Engineer: How does a binder cover a surface where methionines and aromatic rings lie among charged side chains, and satisfy both kinds of chemistry? The target is a DUF2007 domain-containing protein from Bacteroidota.

Its sequence is: MEEKFVTVKTFTFPADVTMVQTYMEMRGIEVYFKNLVSNRLAYTLGDIDMQVKSSDYENAKAALIEGGFAKPEDFL

The starting 73-residue minibinder is: HHPSPEEKKQIAKEILEALDETRAIFKEALKGVLRARKENGEKIVSELTQALQQGMREADKAIHDALMAALAQ

Computed backbone of the complex, before any changes:
């Protein structure tokens, strides 16, 4: 049985990725980012996917809402 | 007059170092807010977190604009 990763939210700006990554680390939830060109650039060519283990999806969703990084309607 | 390729590299390096330092300041501020979570209530923590997020967006944009201006001729 392979562990799967799922996208829980997308971000546009590298500043948002920096803040949400720090927040999720403090919440004890491992997060991974796809399409991040460089942490030194203030700019990417597309949306940045934040991914978590599928077993962490509901916890990640709840944490994002609690921290103000997402609204419940973002997950409909 | 226009900066040389070597001067552009040095300016870009200094601006990128300022970006790293600015991001570190906001990261440490957020960690501090989250460590005080039990004492401050979740609504206050959420509001401070959002304020730090907005502040970092503005700082990142300003630094990005400075970098782009420095690379333009």
């Amino acid at each position: 049985m392979e562990e799967k990763f799922v996208t829980v939210k997308t971000f546009t700006f590298p500043a948002d990725v920096t803040m949400v990554q720090t927040y999720m680390e403090m919440r004890g939830i491992e997060v991974y980012f796809k399409n991040l060109v460089s942490n030194r650039l203030a700019y990417t060519l597309g949306d940045i996917d934040m991914q978590v283990k599928s077993s962490d999806y509901e916890n990640a969703k709840a944490a994002l809402i609690e921290g103000g990084f997402a609204k419940p309607e973002d997950f409909l | 007059h226009h900066p040389s390729p070597e001067e552009k590299k040095q300016i870009a390096k200094e601006i990128l170092e300022a970006l790293d330092e600015t991001r570190a300041i906001f990261k440490e501020a957020l960690k501090g807010v989250l460590r005080a979570r039990k004492e401050n209530g979740e609504k206050i923590v959420s509001e401070l977190t959002q304020a730090l997020q907005q502040g970092m967006r503005e700082a990142d944009k300003a630094i990005h604009d400075a970098l782009m201006a420095a690379l333009a001729q």

Analyst: It lays two helices across a largely helical patch that includes target M19, Y23 and M26, bordered by target D16, R40 and E66. All the structures and outcomes here are computed predictions of that interface, with nothing measured.

Engineer: Each variant builds on the running best, initially the starting design. What does K27->F/R35->L/Q53->I do?

Analyst: It comes out behind in the prediction. Originally, binder K27 meets target T18, R35 grazes target M26, and Q53 hydrogen-bonds to target D16. Isoleucine cannot make that bond, but the variant has no reliable placement, and no single substitution can be blamed.

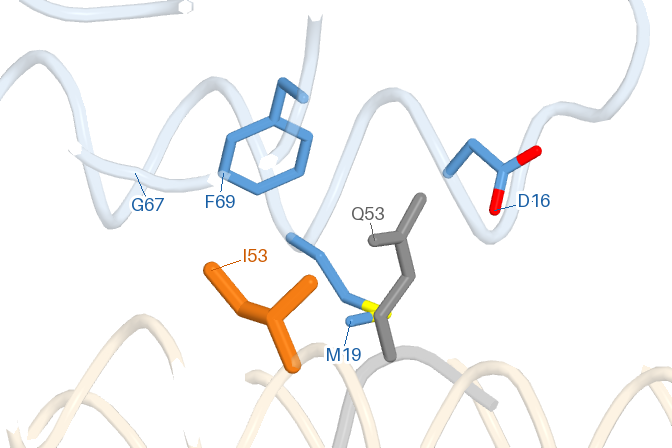
Binder Q53->I, with the old side chain gray, the new one orange, and target D16, M19, G67 and F69 blue. Dashes in these pictures mark polar contacts in a single prediction; some don't hold up in repeat predictions, and the text doesn't count them.

Engineer: And L34->A, in the first helix?

Analyst: The modelled interface deteriorates, and the binder's position becomes uncertain. Its L34 rests against target Y23 and M26, and alanine is probably too short to cover those nonpolar surfaces.

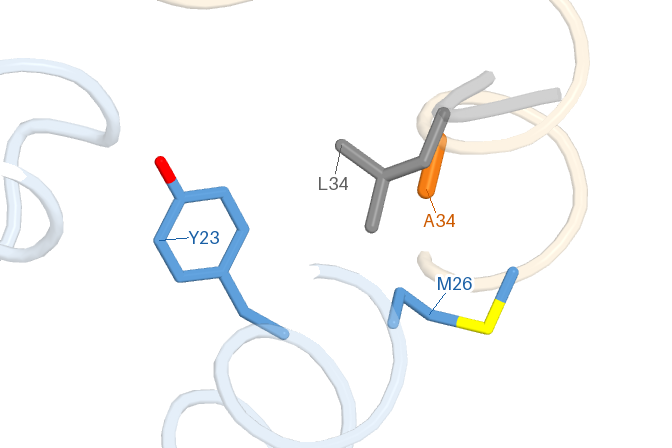
Binder L34->A beside target Y23 and M26.

Engineer: How does R23->Q/L52->F/M56->N fare?

Analyst: It falls behind, with no dependable docking. Binder R23 had bonded to the backbone of target N39, L52 skimmed target M19, and M56 covered target A15, T18 and M19. Polar asparagine may suit that patch poorly, though its effect isn't isolated.

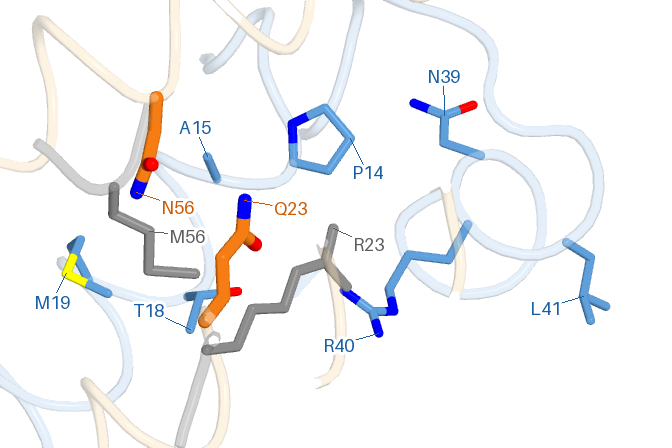
Binder R23->Q/M56->N with target A15, T18, M19, N39 and neighbours.

Engineer: What about L19->I/E42->R/H64->F?

Analyst: The prediction ranks it lower. Beforehand, binder L19 brushes target R40, E42 sits near the like-charged target E66, and H64 contacts target A42. Reversing that charge looks sensible, but without a trustworthy pose the cause of the loss stays unresolved.

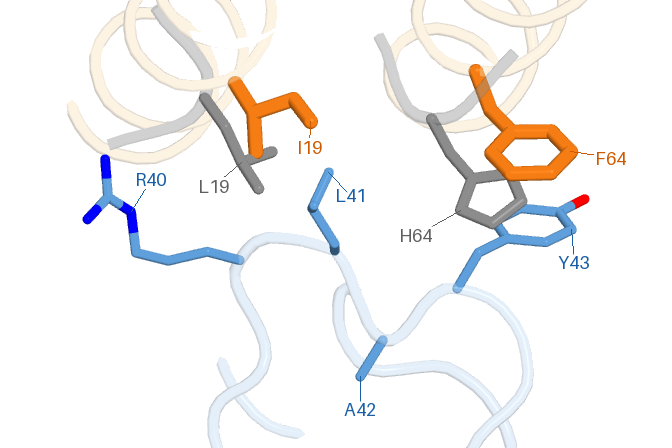
Binder L19->I/H64->F with target R40, L41, A42 and Y43.

Engineer: What happens with F26->D, in the first helix?

Analyst: It comes out behind and cannot be placed with confidence. Binder F26 only grazes target M19, so lost contact explains little. A carboxylate may be costly in such nonpolar surroundings.

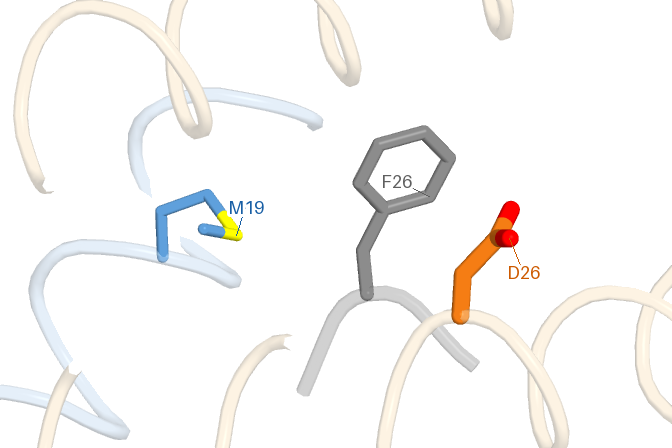
Binder F26->D, overlaid on the earlier design's pose, near target M19.

Engineer: And S46->K, in the second helix?

Analyst: The modelled interface improves greatly, making this the running best. Serine scarcely reaches target E66, G67 and G68, whereas lysine lies against them. Its length and positive charge plausibly suit this acidic end of a target helix. Elsewhere, binder L16 gains a backbone hydrogen bond to target R40, H64 bonds to the backbone of target L41, and binder L67 settles against that same leucine.

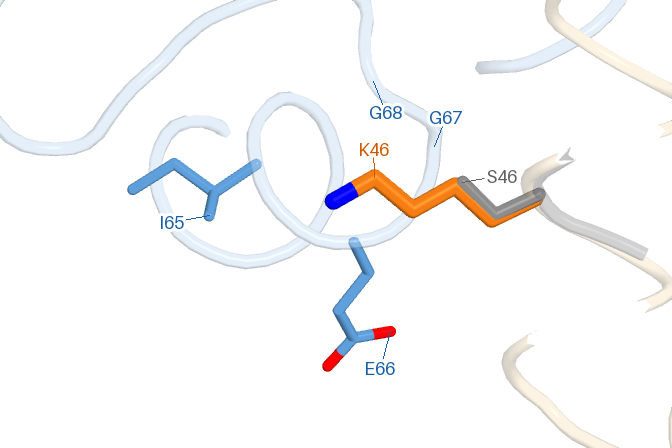
Binder S46->K beside target I65, E66, G67 and G68.

Engineer: With K46 carried forward, what does L67->V do?

Analyst: It drops far behind. This second-helix position still touches target L41, but binder H64 loses its bond to that residue's backbone. Shorter, branched valine may shift how this end of the helix sits.

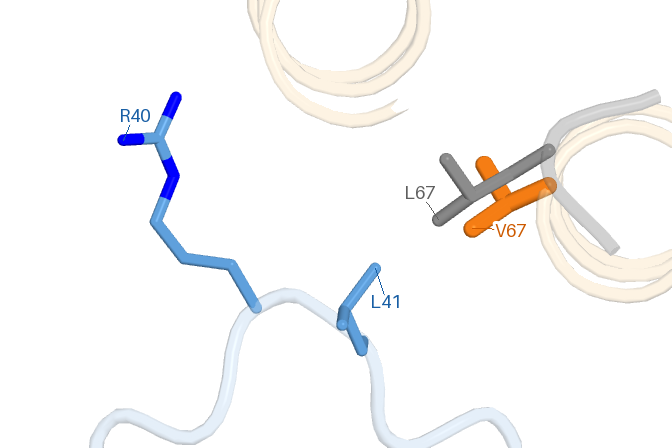
Binder L67->V near target R40 and L41.

Engineer: How about R23->H, in the first helix?

Analyst: The predicted interface deteriorates. In the running best, arginine just brushes target P14, and histidine makes similarly faint contact with target T18. Binder H64 again loses its bond to target L41, a distant change that the local contacts don't explain.

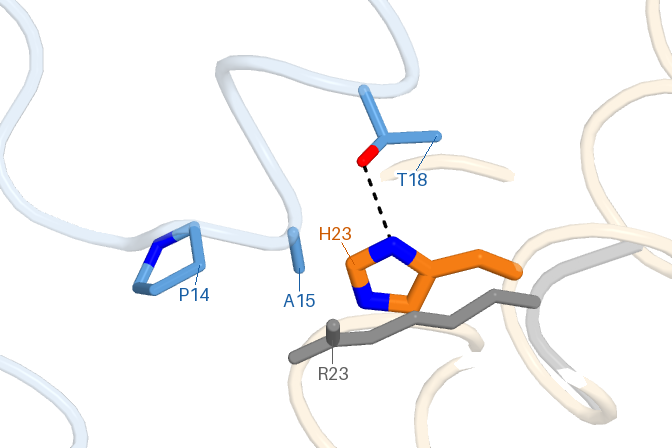
Binder R23->H with target P14, A15 and T18.

Engineer: And Q53->M, in the second helix?

Analyst: That comes out behind. Glutamine hydrogen-bonds to target D16 while leaning on target F69. Methionine touches both and adds target M19, but gives up the bond, suggesting that extra nonpolar contact doesn't repay the loss of a partner for the aspartate.

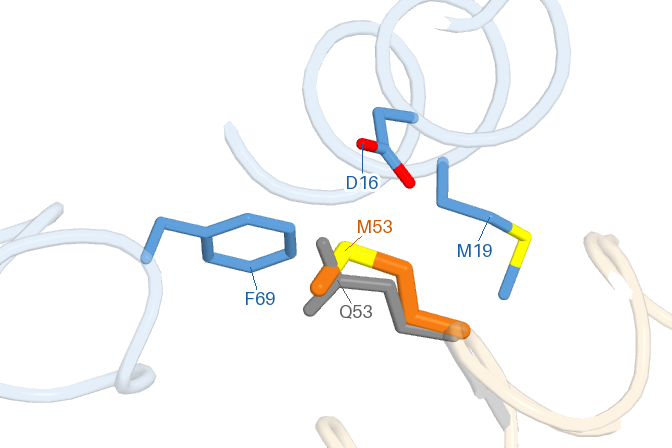
Binder Q53->M among target D16, M19 and F69.

Engineer: What follows from R37->Y, in the first helix?

Analyst: A large deterioration, leaving the modelled arrangement uncertain. Binder R37 lies against target R27, despite their like charges, and forms a salt bridge with target E66. Tyrosine removes the repulsion and the bridge together, and the bridge may matter more.

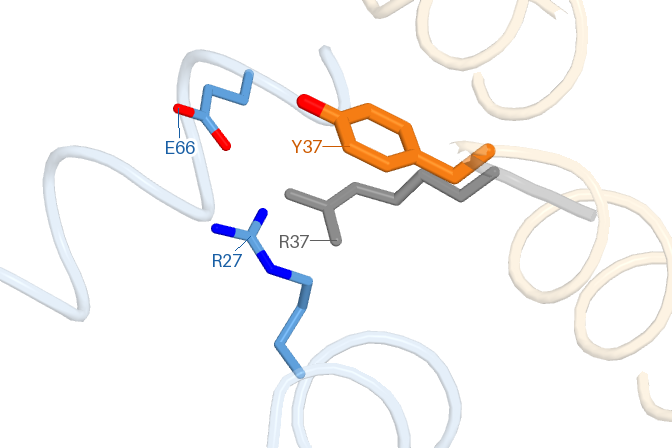
Binder R37->Y with target R27 and E66.

Engineer: Where does Q50->W land?

Analyst: Behind the running best. Glutamine on the second helix rests on target G68, while tryptophan finds no lasting contact. Binder D60 gains contact with target A15, but the hydrogen bonds to target R40 and L41 from binder L16 and H64 disappear. The bulky ring may fit poorly beside the glycine's loop.

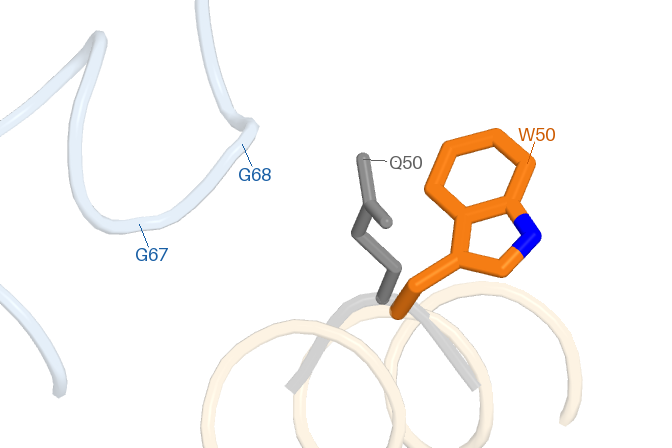
Binder Q50->W near target G67 and G68.

Engineer: And R23->M/K31->L/K46->R together?

Analyst: They come out far behind, without a credible pose. Binder R23 had only grazed target P14, but K31 lay across target T22 and M26, and K46 against target E66 through G68. Keeping a positive charge at binder position 46 is not enough in this combination.

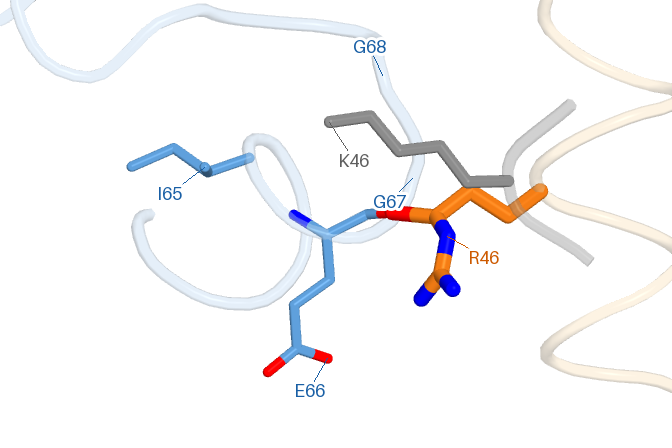
Binder K46->R beside target I65, E66, G67 and G68.

Engineer: What about R23->H/E42->K/M56->L?

Analyst: It comes out ahead in the prediction and becomes the running best. Binder H23 now meets target P14 and T18, hydrogen-bonding to the threonine. Binder K42 hardly reaches target E66 but removes a like-charge pairing, and L56 keeps methionine's contacts with target A15, T18 and M19. Histidine alone fell behind, so the gain presumably depends on its companions. Charge relief is plausible, but not isolated.

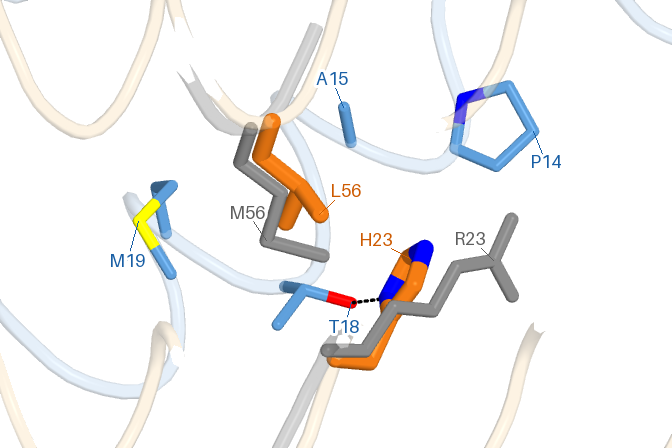
Binder R23->H/M56->L with target P14, A15, T18 and M19.

Engineer: Building on those, how does H23->D/L56->F/H64->W do?

Analyst: The modelled interface deteriorates sharply, and no reliable placement emerges. The variant replaces binder H23, bonded to target T18, and H64, bonded to the backbone of target L41 and Y43. Phenylalanine may also crowd the space leucine filled. Any of these could contribute.

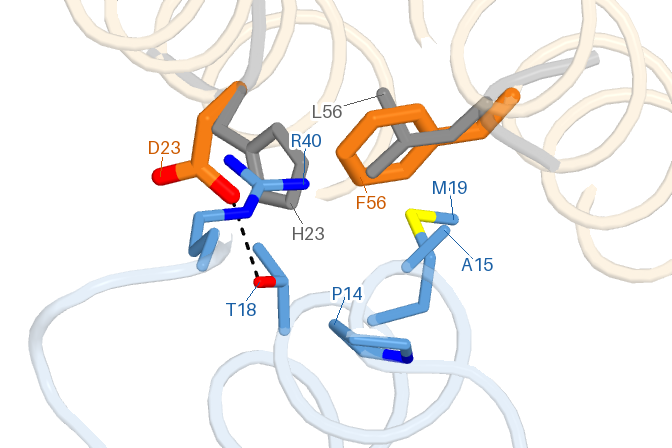
Binder H23->D/L56->F with target P14, A15, T18, M19 and R40.

Engineer: And Q53->V?

Analyst: It ranks far lower, with its docking in doubt. Binder Q53 bonds to target D16 and here touches target M19 and F69. Valine, like methionine and isoleucine, cannot supply that bond, which supports a need for a polar tip.

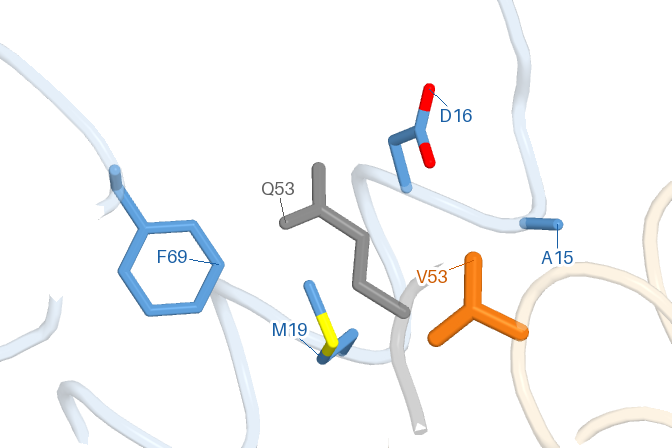
Binder Q53->V among target A15, D16, M19 and F69.

Engineer: What does L30->H do in the first helix?

Analyst: It falls far behind in the prediction. Histidine keeps leucine's contacts with target M19, T22 and Y23 and adds a bond to the methionine's backbone. Binder K27 gains polar links to target T22 and E25, and L52 meets target M19. However, binder Q50 loses target G68, while H64 and L67 lose their links to target L41. A polar ring here may unsettle the wider fit.

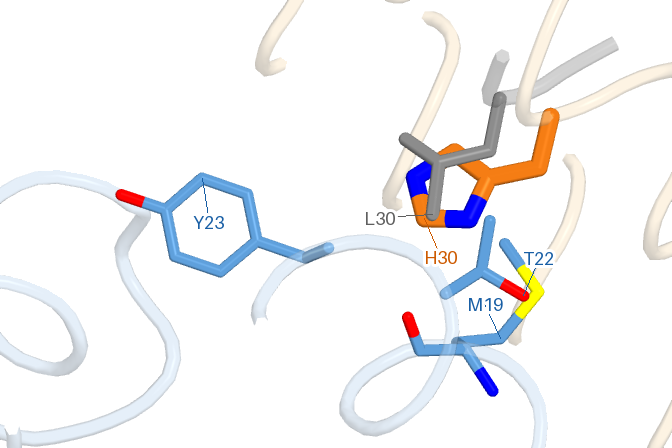
Binder L30->H against target M19, T22 and Y23.

Engineer: How about K61->A, in the second helix?

Analyst: The prediction is essentially level, so the running best keeps lysine. Alanine gives up contact with target Y43, which apparently contributes little from this position.

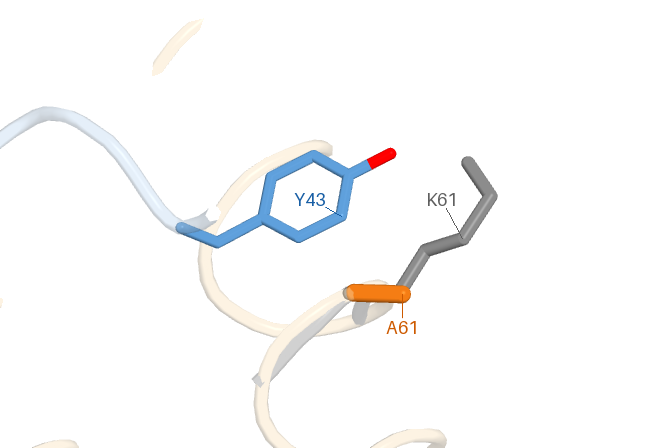
Binder K61->A near target Y43.

Engineer: And N40->L, in the first helix?

Analyst: The modelled interface improves, and the substitution is kept. Neither side chain has a steady contact with the target, although binder K42 now rests against target E66. Leucine might stabilize the helix and position its neighbours, but the contacts don't establish a cause.

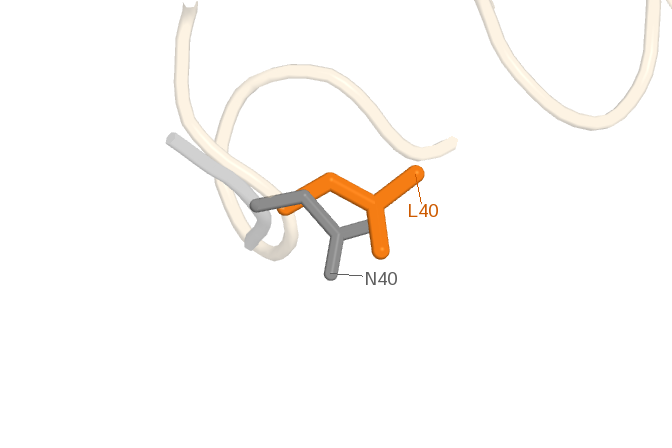
Binder N40->L, with no target residue close enough to draw.

Engineer: Which design is best overall?

Analyst: The one carrying R23->H/N40->L/E42->K/S46->K/M56->L. It comes out far ahead of the start, with a confidently predicted interface.

Its sequence is: HHPSPEEKKQIAKEILEALDETHAIFKEALKGVLRARKELGKKIVKELTQALQQGLREADKAIHDALMAALAQ

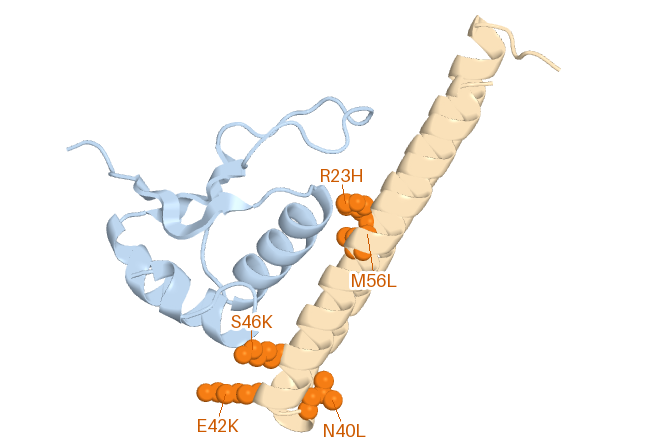
The final complex, with the target pale blue, the binder pale orange, and side chains that differ from the start as orange spheres.

Engineer: So what does this target want from a binder?

Analyst: The predictions favor a nonpolar centre, with binder F26, L30, L34 and L56 covering the target helix around M19, Y23 and M26. Around it they favor matched polar partners: binder Q53 and R57 for target D16, D20 for target R40, and H23, when accompanied by K42 and L56, for target T18.

Lysine at binder position 46, beside target G68, gives the clearest single gain, and leucine at binder position 40 seems to help indirectly. Binder R37 and L67 are worth keeping, since replacing either costs heavily, although neither is among the final design's steady contacts.

The predictions disfavor shrinking the central side chains or making them polar, putting a nonpolar residue at binder position 53, and placing tryptophan at 50. An added hydrogen bond or contact can still leave a design behind when others are lost across the interface.